Computational notebook: a nanobody against a T9SS C-terminal target domain

The target is the T9SS C-terminal target domain-containing protein from Chryseobacterium carnipullorum, and the sequence used here may be one domain of it. Domains of this family typically direct proteins to the type IX secretion system.

Target sequence: MSDLHEFYYSVSDQKKYERKTSVYPDPVKEALTIQNAPSKEYKIFSMVGNLSLSGSLERDSIHVSGLTKRVYIIQIGDVIKKFIKD

The binder is a nanobody of 121 residues, numbered sequentially along the chain.

Starting design: DVQLQESGGGSVQAGGSLTLSCTASGLDFRKLNPGWYRQAPGKERELIATITIGGTISYKDSVQGRFIITRDNTGDNTKSTVTLQMNRLKPEDTAVYYCNTVDFERVLMTWGQGTRVTVSS

Predicted complex (target, then binder):
């Protein structure tokens, strides 16, 4: 009884935490921080869907100083977020 | 509304192959970033393959060299297909496979209902 309940509850709670992903600062100049990332692997796209940068997170951070100043979409696992590069 | 329909799932023995298809009604996959995710029992859904609008293809390391994503917009441009060819399947590839697209204007992902793949040893 409790073991089955705890297993189901634990899986559900992990998904909820991963869905609370946030990215900051916004706007960003040099390093984008990813809070509660559901994956280490990321892809950053332009607003028209072209890949601008990809890689693996190091210490929850992405070096974005090489991106041009515009609006981007970051995809991390099954989460996407918009941010502004300044 | 975009609707995605996966097909091609089933049961296969280890070492076998399957081809999954994803059809988008009313959309042109050349204008979208389609992808395939999978979710094994008790695991998180993981991105395994994607194609950008510009044609850049990416794979998760665990499927690189075994899976091939392709995009086909043949026909009247009202129906688009994305395919995942899965070769040399392993029991750890057992999962529900989802196709998705990214809507950049809405900042949303759109998902299919999934197709089950079972790989027995």
């Amino acid at each position: 009884m409790s073991d089955l309940h705890e297993f189901y509850y634990s899986v559900s709670d992990q998904k909820k935490y991963e869905r609370k992903t946030s990215v900051y600062p916004d706007p960003v100049k040099e390093a984008l921080t990813i809070q509660n990332a559901p994956s280490k692997e990321y892809k950053i796209f332009s607003m028209v869907g072209n890949l601008s940068l990809s890689g693996s997170l190091e210490r929850d951070s992405i070096h974005v100083s090489g991106l041009t100043k515009r609006v981007y979409i970051i995809q991390i696992g099954d989460v996407i977020k918009k941010f502004i590069k300044d | 509304d975009v609707q995605l329909q996966e097909s091609g799932g089933g049961s296969v023995q280890a070492g076998g192959s399957l081809t999954l298809s994803c059809t988008a009604s009313g959309l042109d996959f050349r204008k979208l970033n389609p992808g395939w995710y999978r979710q094994a029992p008790g695991k998180e859904r993981e991105l395994i393959a994607t194609i950008t609008i510009g044609g850049t293809i990416s794979y998760k390391d665990s499927v690189q060299g075994r899976f091939i994503i392709t995009r086909d917009n043949t026909g009247d441009n009202t129906k688009s297909t994305v395919t995942l060819q899965m070769n040399r399947l392993k029991p750890e590839d057992t999962a529900v496979y989802y196709c998705n697209t990214v809507d950049f204007e809405r900042v949303l992902m759109t998902w299919g209902q999934g197709t089950r793949v079972t790989v027995s040893s």

Every structure here, and every call on whether a change strengthens or weakens binding, is computed rather than measured.

In the starting model, the nanobody sits against target strands carrying Phe45, Ile73, Gln75, Ile80 and Lys82, and against loops that include Met47, Val48, Gly49, Gly77 and Asp78. CDR3 supplies most of the greasy contact. Its Phe104 lies against target Phe45, Met47, Gly49 and Ile73, Val107 against Ile73, Ile80 and Lys82, and Met109 against Gln75, Asp78 and Ile80. In CDR1, the Asn33 side chain hydrogen-bonds to the backbone of target Gly49. In CDR2, Thr50 contacts Lys43, Thr52 contacts Phe45, and Ile53 contacts Gly49. The framework adds polar anchors at the other edge: Tyr37 hydrogen-bonds to Gln75 and to the backbone of Gly77, Arg45 forms a salt bridge with Asp78, and Trp111 rests on Asp78.

1. The first variant carries Pro34Thr/Val102Ile, in CDR1 and CDR3. It is a much better predicted binder than the starting design, and both substitutions are carried forward. Residue 34 has no steady target contact as either Pro or Thr. Val102 only grazes target Ile80, whereas Ile102 settles against Phe45, perhaps because the larger side chain offers more greasy surface. The pose also shifts: Ile53 now meets Val48, while Tyr37 gives up its contacts with Gly77 and Asp78. The two substitutions came together, so their shares cannot be separated.

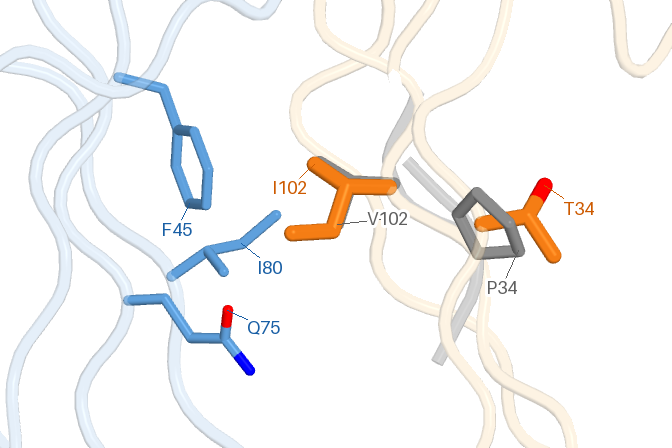
Close-up of Val102Ile and Pro34Thr, with the old side chains in gray, the new ones in orange, and target Phe45, Gln75 and Ile80 in blue. These views use one predicted model apiece and draw its polar contacts as dashes; a bond that most other predictions lack is treated as absent in the text.

2. Leu108Arg/Met109Leu changes two neighbours in CDR3. Predicted binding is reduced, and the working design stays as it was. Residue 108 sits at the margin, grazing target Ile80 both as Leu and as Arg. Met109 touches Gln75, Asp78 and Ile80; Leu109 keeps Gln75 and Ile80 but loses Asp78. The shorter reach of Leu may contribute, though the added charge at 108 cannot be ruled out.

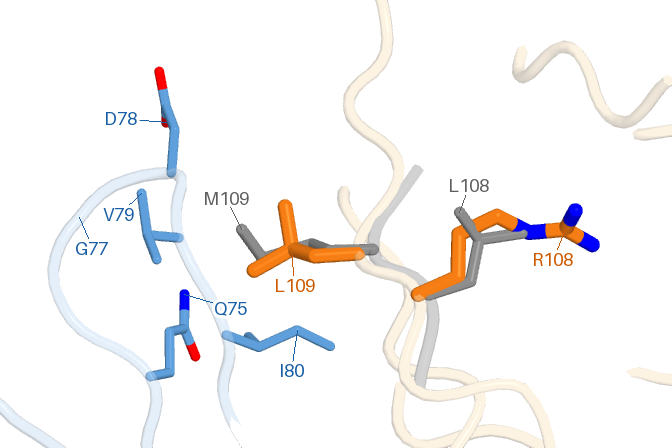
Close-up of Met109Leu and Leu108Arg beside target Gln75, Gly77, Asp78, Val79 and Ile80.

3. Leu32Thr/Thr52Tyr/Met109Leu spreads three substitutions over the three CDRs. This variant ranks lower than the working design and is set aside. Residue 32 has no steady contact before or after. Thr52, which grazes Gly49 in the working design, becomes a Tyr that lies against Phe45, a reasonable match of two aromatic rings. On the other side of the ledger, Leu109 keeps only Ile80 of Met109's three partners, and Val107 loses its contact with Ile80. The lost contacts around Ile80, Gln75 and Asp78 may outweigh the gain at Phe45.

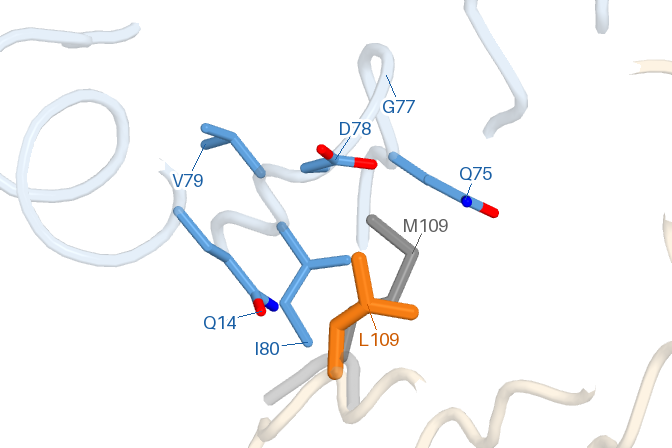
Close-up of Met109Leu, with the old binder laid onto the new pose, near target Gln14, Gln75, Gly77, Asp78, Val79 and Ile80.

4. Thr52Asn/Phe104Ser pairs a CDR2 substitution with one in CDR3. The modelled interaction gets much weaker, and neither change is kept. The model does not settle on a reliable placement, so no new contacts can be read. In the working design, Phe104 covers Phe45, Met47, Gly49 and Ile73, while Thr52 only grazes Gly49. Small, polar Ser probably cannot replace the aromatic ring on that greasy surface.

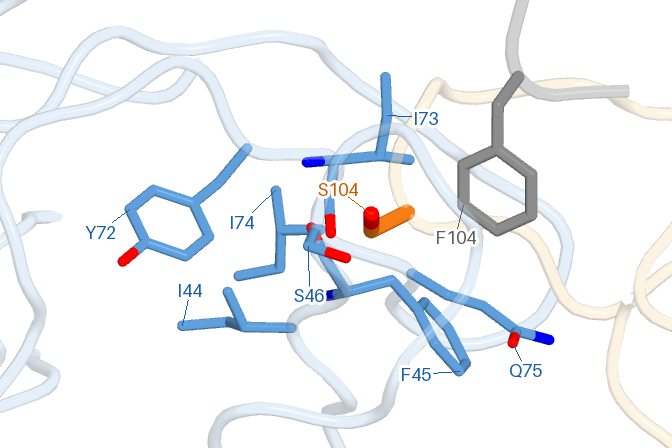
Close-up of Phe104Ser, with the variant laid onto the earlier design's pose, near target Ile44, Phe45, Ser46, Tyr72, Ile73, Ile74 and Gln75.

5. Ile53Val/Phe104Leu makes two conservative-looking substitutions, one in CDR2 and one in CDR3. The variant is a far poorer predicted binder, and the working design stands. Again the placement is too uncertain to read. What is at stake is Ile53's contact with Val48 and Phe104's broad contact with Phe45, Met47, Gly49 and Ile73. Leu is greasy but lacks an aromatic ring, which may matter here; the trimmed residue 53 could also contribute.

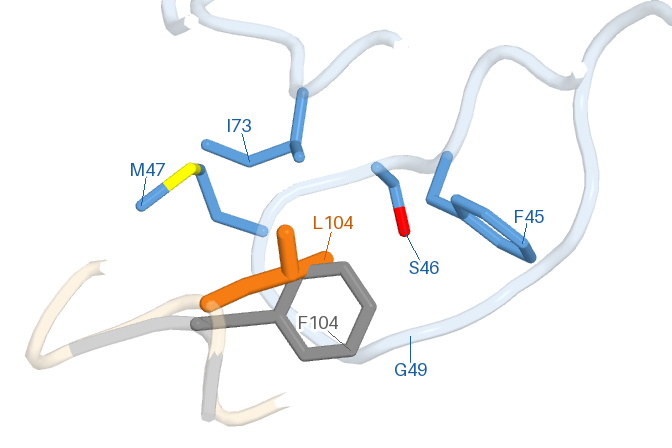
Close-up of Phe104Leu, with the variant laid onto the earlier design's pose, near target Phe45, Ser46, Met47, Gly49 and Ile73.

6. Asn33Gly/Met109Ile alters CDR1 and the end of CDR3. It is predicted to impair binding severely, and neither substitution is carried forward. Asn33 hydrogen-bonds through its side chain to the backbone of Gly49 and also rests on that residue; Gly33, with no side chain to do this, has no steady target contact. Ile109 keeps Gln75 and Ile80 but loses Asp78. The pose shifts, bringing Thr52 onto Gly49 and placing the binder's Glu44 near the target's Glu41, where like charges should repel. The missing hydrogen bond is a likely part of the loss, but not one this pair isolates.

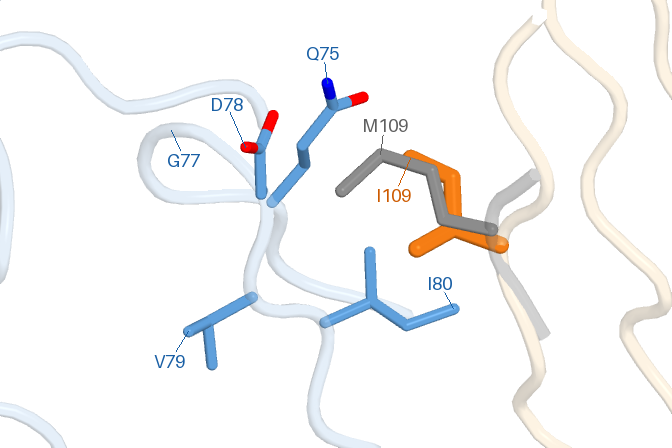
Close-up of Met109Ile beside target Gln75, Gly77, Asp78, Val79 and Ile80.

7. Asn33Pro/Phe104Met/Leu108Ser combines one CDR1 substitution with two in CDR3. Predicted binding is greatly reduced, and the working design is unchanged. Pro33 merely grazes Gly49 and has no polar side chain with which to restore the lost hydrogen bond. Met104 still reaches Phe45, Gly49 and Ile73 but drops Met47. Residue 108 grazes Ile80 as before, and the pose shifts. The losses at 33 and 104 are both plausible contributors.

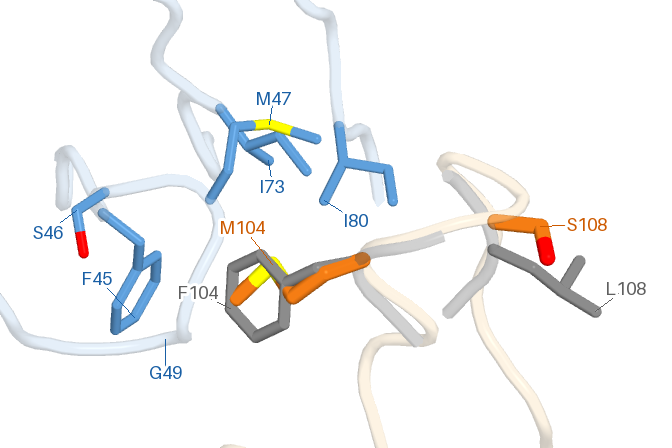
Close-up of Phe104Met and Leu108Ser near target Phe45, Ser46, Met47, Gly49, Ile73 and Ile80.

8. Asn33Phe/Phe104Trp puts larger aromatic side chains at both positions. The variant ranks far lower than the working design and is dropped. No dependable placement emerges, so the new side chains' contacts remain unknown. Phe33 cannot offer the polar group by which Asn33 bonds to Gly49's backbone, and Trp104 may be too bulky for the space Phe104 occupies, though the model cannot confirm either reading.

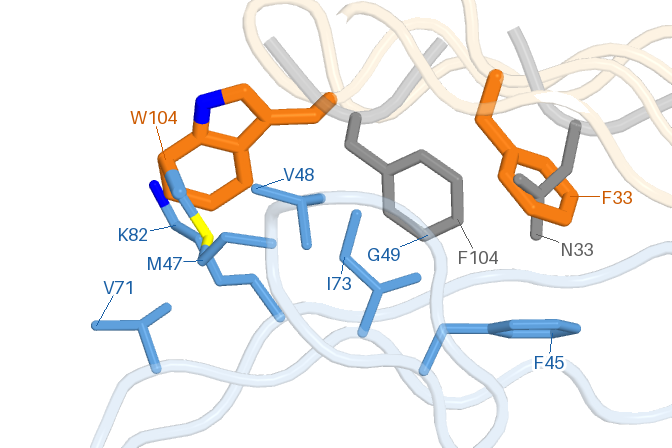
Close-up of Phe104Trp and Asn33Phe near target Phe45, Met47, Val48, Gly49, Val71, Ile73 and Lys82.

9. Ile53Arg/Phe104Leu/Val107Ala touches three contact positions at once. The modelled interaction becomes much weaker, and none of the three is retained. The placement is unreliable. In the working design, these residues cover Val48 (from Ile53), the Phe45 to Ile73 patch (from Phe104), and Ile73 with Ile80 (from Val107). The likeliest reading is a general loss of greasy surface, with a charge introduced at 53 and smaller side chains at the other two.

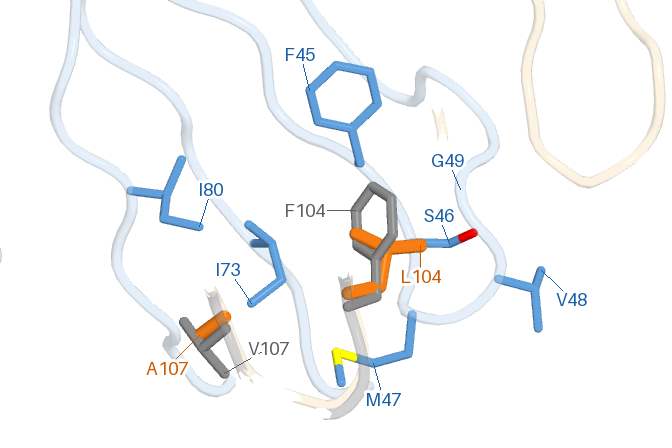
Close-up of Phe104Leu and Val107Ala, with the variant laid onto the earlier design's pose, near target Phe45, Ser46, Met47, Val48, Gly49, Ile73 and Ile80.

10. Phe104Val/Leu108Met/Met109His is confined to CDR3. It is predicted to bind far less well, so the working design remains in place. Once more the model finds no trustworthy placement. Val104 is much smaller than Phe and has no ring, while His109 is more polar than the Met that touches Gln75, Asp78 and Ile80. Either could hurt; residue 108, which only grazes Ile80, seems a less obvious source.

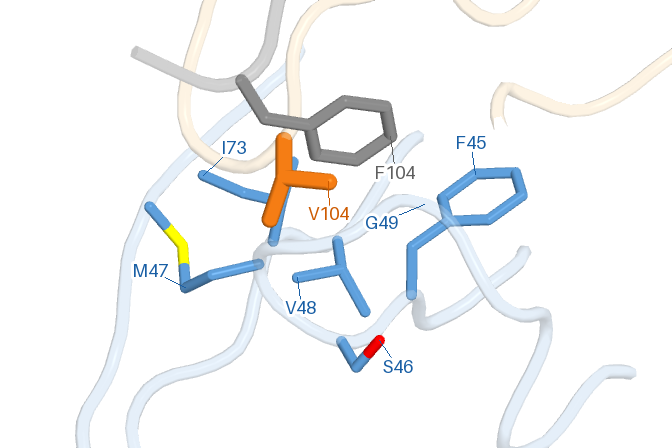
Close-up of Phe104Val, with the variant laid onto the earlier design's pose, near target Phe45, Ser46, Met47, Val48, Gly49 and Ile73.

11. Thr52Val/Val107Lys changes CDR2 and CDR3. The result is a much poorer predicted binder, and both substitutions are left behind. Contacts cannot be read from the uncertain placement. Val107 lies against Ile73 and Ile80 in the working design, and a charged Lys is probably a bad match for those two greasy side chains. Thr52 makes only light contact with Gly49, but its replacement was not examined alone.

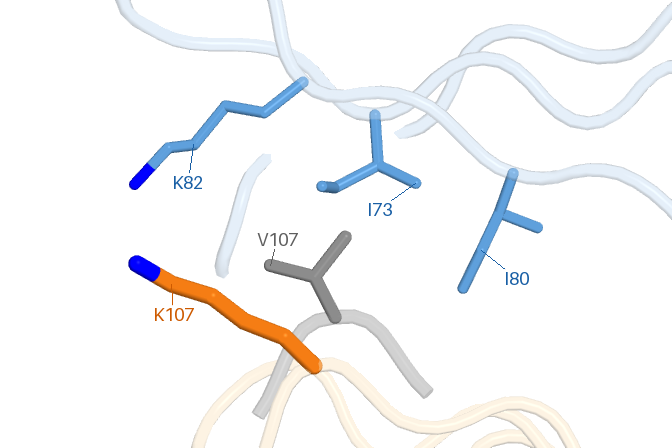
Close-up of Val107Lys, with the variant laid onto the earlier design's pose, near target Ile73, Ile80 and Lys82.

12. Phe29Ser/Leu32Thr/Thr52Tyr places two substitutions in CDR1 and one in CDR2. The variant is a better predicted binder, and all three are carried forward into a new working design. Residues 29 and 32 have no steady target contact before or after. Thr52 grazes Gly49, while Tyr52 lightly touches Phe45, Gly49 and Leu51. That wider reach may help, but the contacts are slight and do not fully explain the gain. Leu32Thr and Thr52Tyr also appeared in variant 3, which ranked lower; that one carried Met109Leu and lacked Phe29Ser, so the context matters.

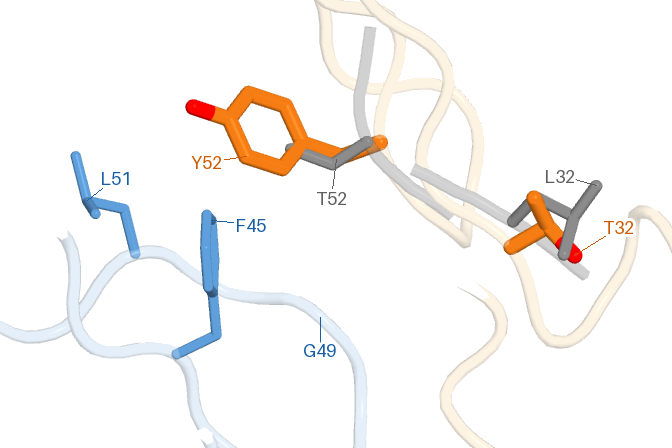
Close-up of Thr52Tyr and Leu32Thr near target Phe45, Gly49 and Leu51.

13. Ile53Tyr/Phe104Met is built on the updated design. Predicted binding drops sharply, and the substitutions are not kept. Tyr53 touches Gly49 as well as Val48, Tyr52 now rests on Phe45, and Ile102 gains Ile80. Against this, Met104 retains only Gly49 and Ile73, losing Phe45 and Met47. Arg45 also loses its salt bridge with Asp78, and Met109 its contact with Val79. The loss of that charge pairing, together with the reduced cover from residue 104, plausibly outweighs the gains.

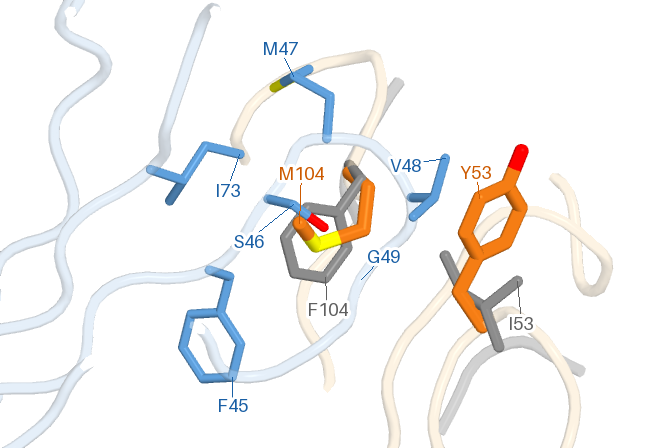
Close-up of Phe104Met and Ile53Tyr near target Phe45, Ser46, Met47, Val48, Gly49 and Ile73.

14. Tyr52Arg/Val107Pro again pairs CDR2 with CDR3. The variant ranks much lower, leaving the working design as it was. Its placement is not reliable enough to show new contacts. The residues replaced are Tyr52, with its light touches on Phe45, Gly49 and Leu51, and Val107, which lies against Ile73, Ile80 and Lys82. Arg52 swaps an aromatic ring for a positive charge, a possible cost near Phe45, but the effect of Pro107 cannot be separated from it.

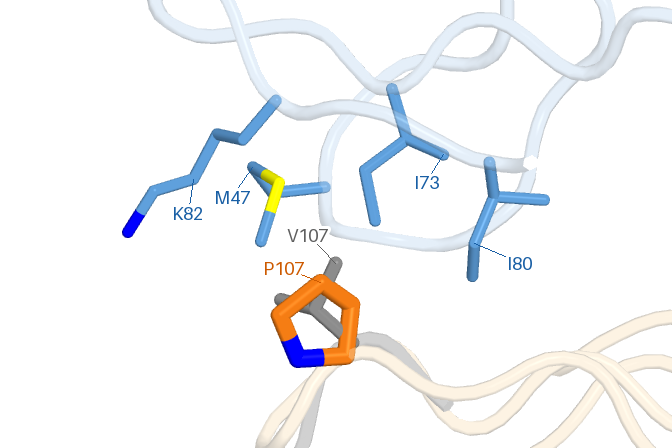
Close-up of Val107Pro, with the variant laid onto the earlier design's pose, near target Met47, Ile73, Ile80 and Lys82.

15. Ile53Leu/Val107Ala/Leu108Tyr makes one substitution in CDR2 and two in CDR3. It is predicted to impair binding strongly, and none is carried forward. Leu53 meets Gly49 in addition to Val48, and Tyr108 grazes Ile80 just as Leu108 does. The clear loss is at 107, where Ala keeps Lys82 but no longer reaches Ile73 or Ile80. Its smaller side chain probably leaves those greasy residues poorly covered.

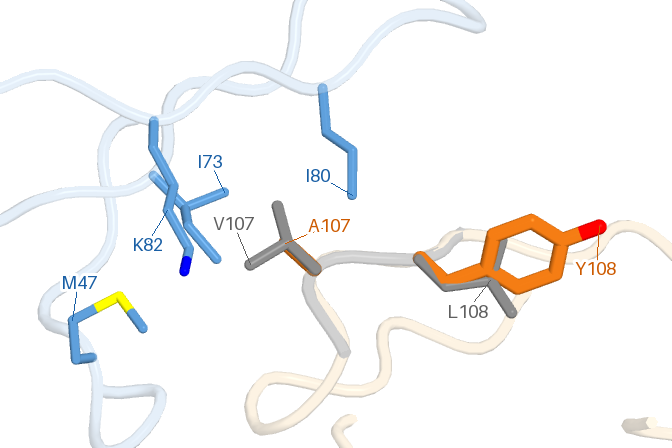
Close-up of Val107Ala and Leu108Tyr near target Met47, Ile73, Ile80 and Lys82.

16. Tyr52His/Ile102Leu revisits two positions changed earlier. The modelled interaction is far weaker, and the working design keeps Tyr52 and Ile102. The contacts alone would not suggest so large a drop: His52 hydrogen-bonds to the backbone of Gly49, and Leu102 touches both Phe45 and Ile80. Met109 does lose Val79, and the binder's Glu44 comes near the target's Glu41, an unfavorable pairing of like charges. These may contribute, but the size of the effect remains largely unexplained.

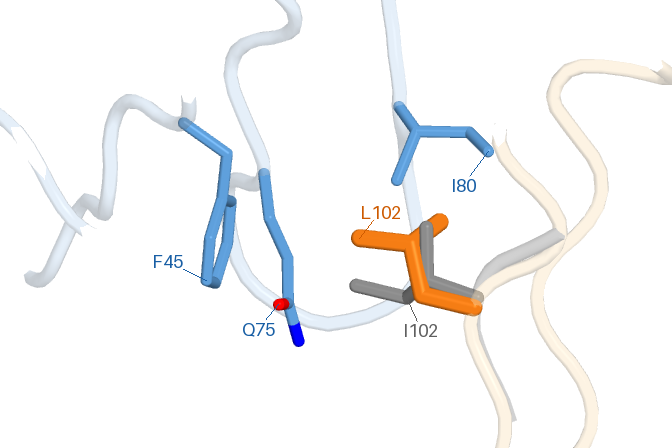
Close-up of Ile102Leu near target Phe45, Gln75 and Ile80.

The best design overall is therefore the variant from paragraph 12, which carries Phe29Ser/Leu32Thr/Pro34Thr/Thr52Tyr/Val102Ile relative to the start. It is a far better predicted binder than the starting design, and its modelled placement is confident.

Final design: DVQLQESGGGSVQAGGSLTLSCTASGLDSRKTNTGWYRQAPGKERELIATIYIGGTISYKDSVQGRFIITRDNTGDNTKSTVTLQMNRLKPEDTAVYYCNTIDFERVLMTWGQGTRVTVSS

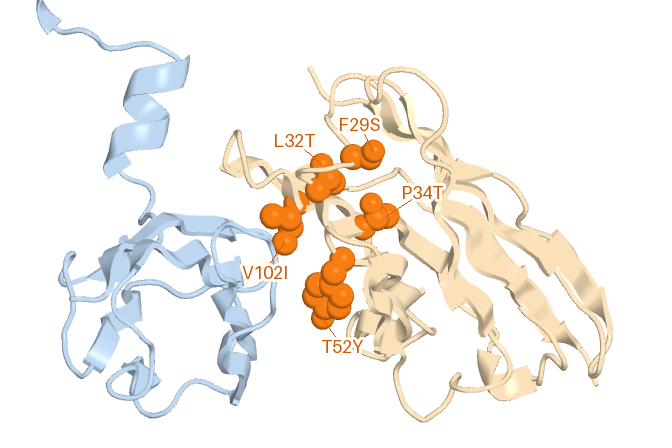
The whole final complex, with the target in pale blue, the binder in pale orange, and the side chains that differ from the start shown as orange spheres.

What this target wants from a binder, as far as the predictions show, is a greasy CDR3 surface framed by a few well-placed polar contacts. Position 104 favors Phe, which covers target Phe45, Met47, Gly49 and Ile73. Every variant with Ser, Leu, Met, Trp or Val there is much weaker, although each carries other substitutions too. Position 107 favors Val against Ile73, Ile80 and Lys82; the variants with Ala, Lys or Pro all fall far behind, again in company.

Position 109 favors Met, whose flexible, greasy side chain spans Gln75, Asp78, Val79 and Ile80. Leu, Ile and His appear only in weaker variants. Position 102 favors Ile beside Phe45, but the evidence is indirect: Val gave way to it alongside Pro34Thr, and Leu was examined only with Tyr52His.

At position 33, the predictions favor a polar side chain that can hydrogen-bond to Gly49's backbone, as Asn does; Gly, Pro and Phe all accompany large losses. Position 53 favors Ile near Val48, and extra contacts from Tyr or Leu do not rescue their variants. Tyr suits position 52 in the final context, though its own contribution is unresolved. Position 108 contacts little, and its preference remains open.

The framework contacts, from Tyr37 to Gln75 and from Arg45 and Trp111 to Asp78, were never altered directly, but keeping them is sensible, especially the Arg45 salt bridge. The predictions advise against shrinking or charging the greasy CDR3 contacts, removing the polar group at 33, or letting Glu44 drift toward target Glu41. They also warn that more contacts do not necessarily mean stronger predicted binding.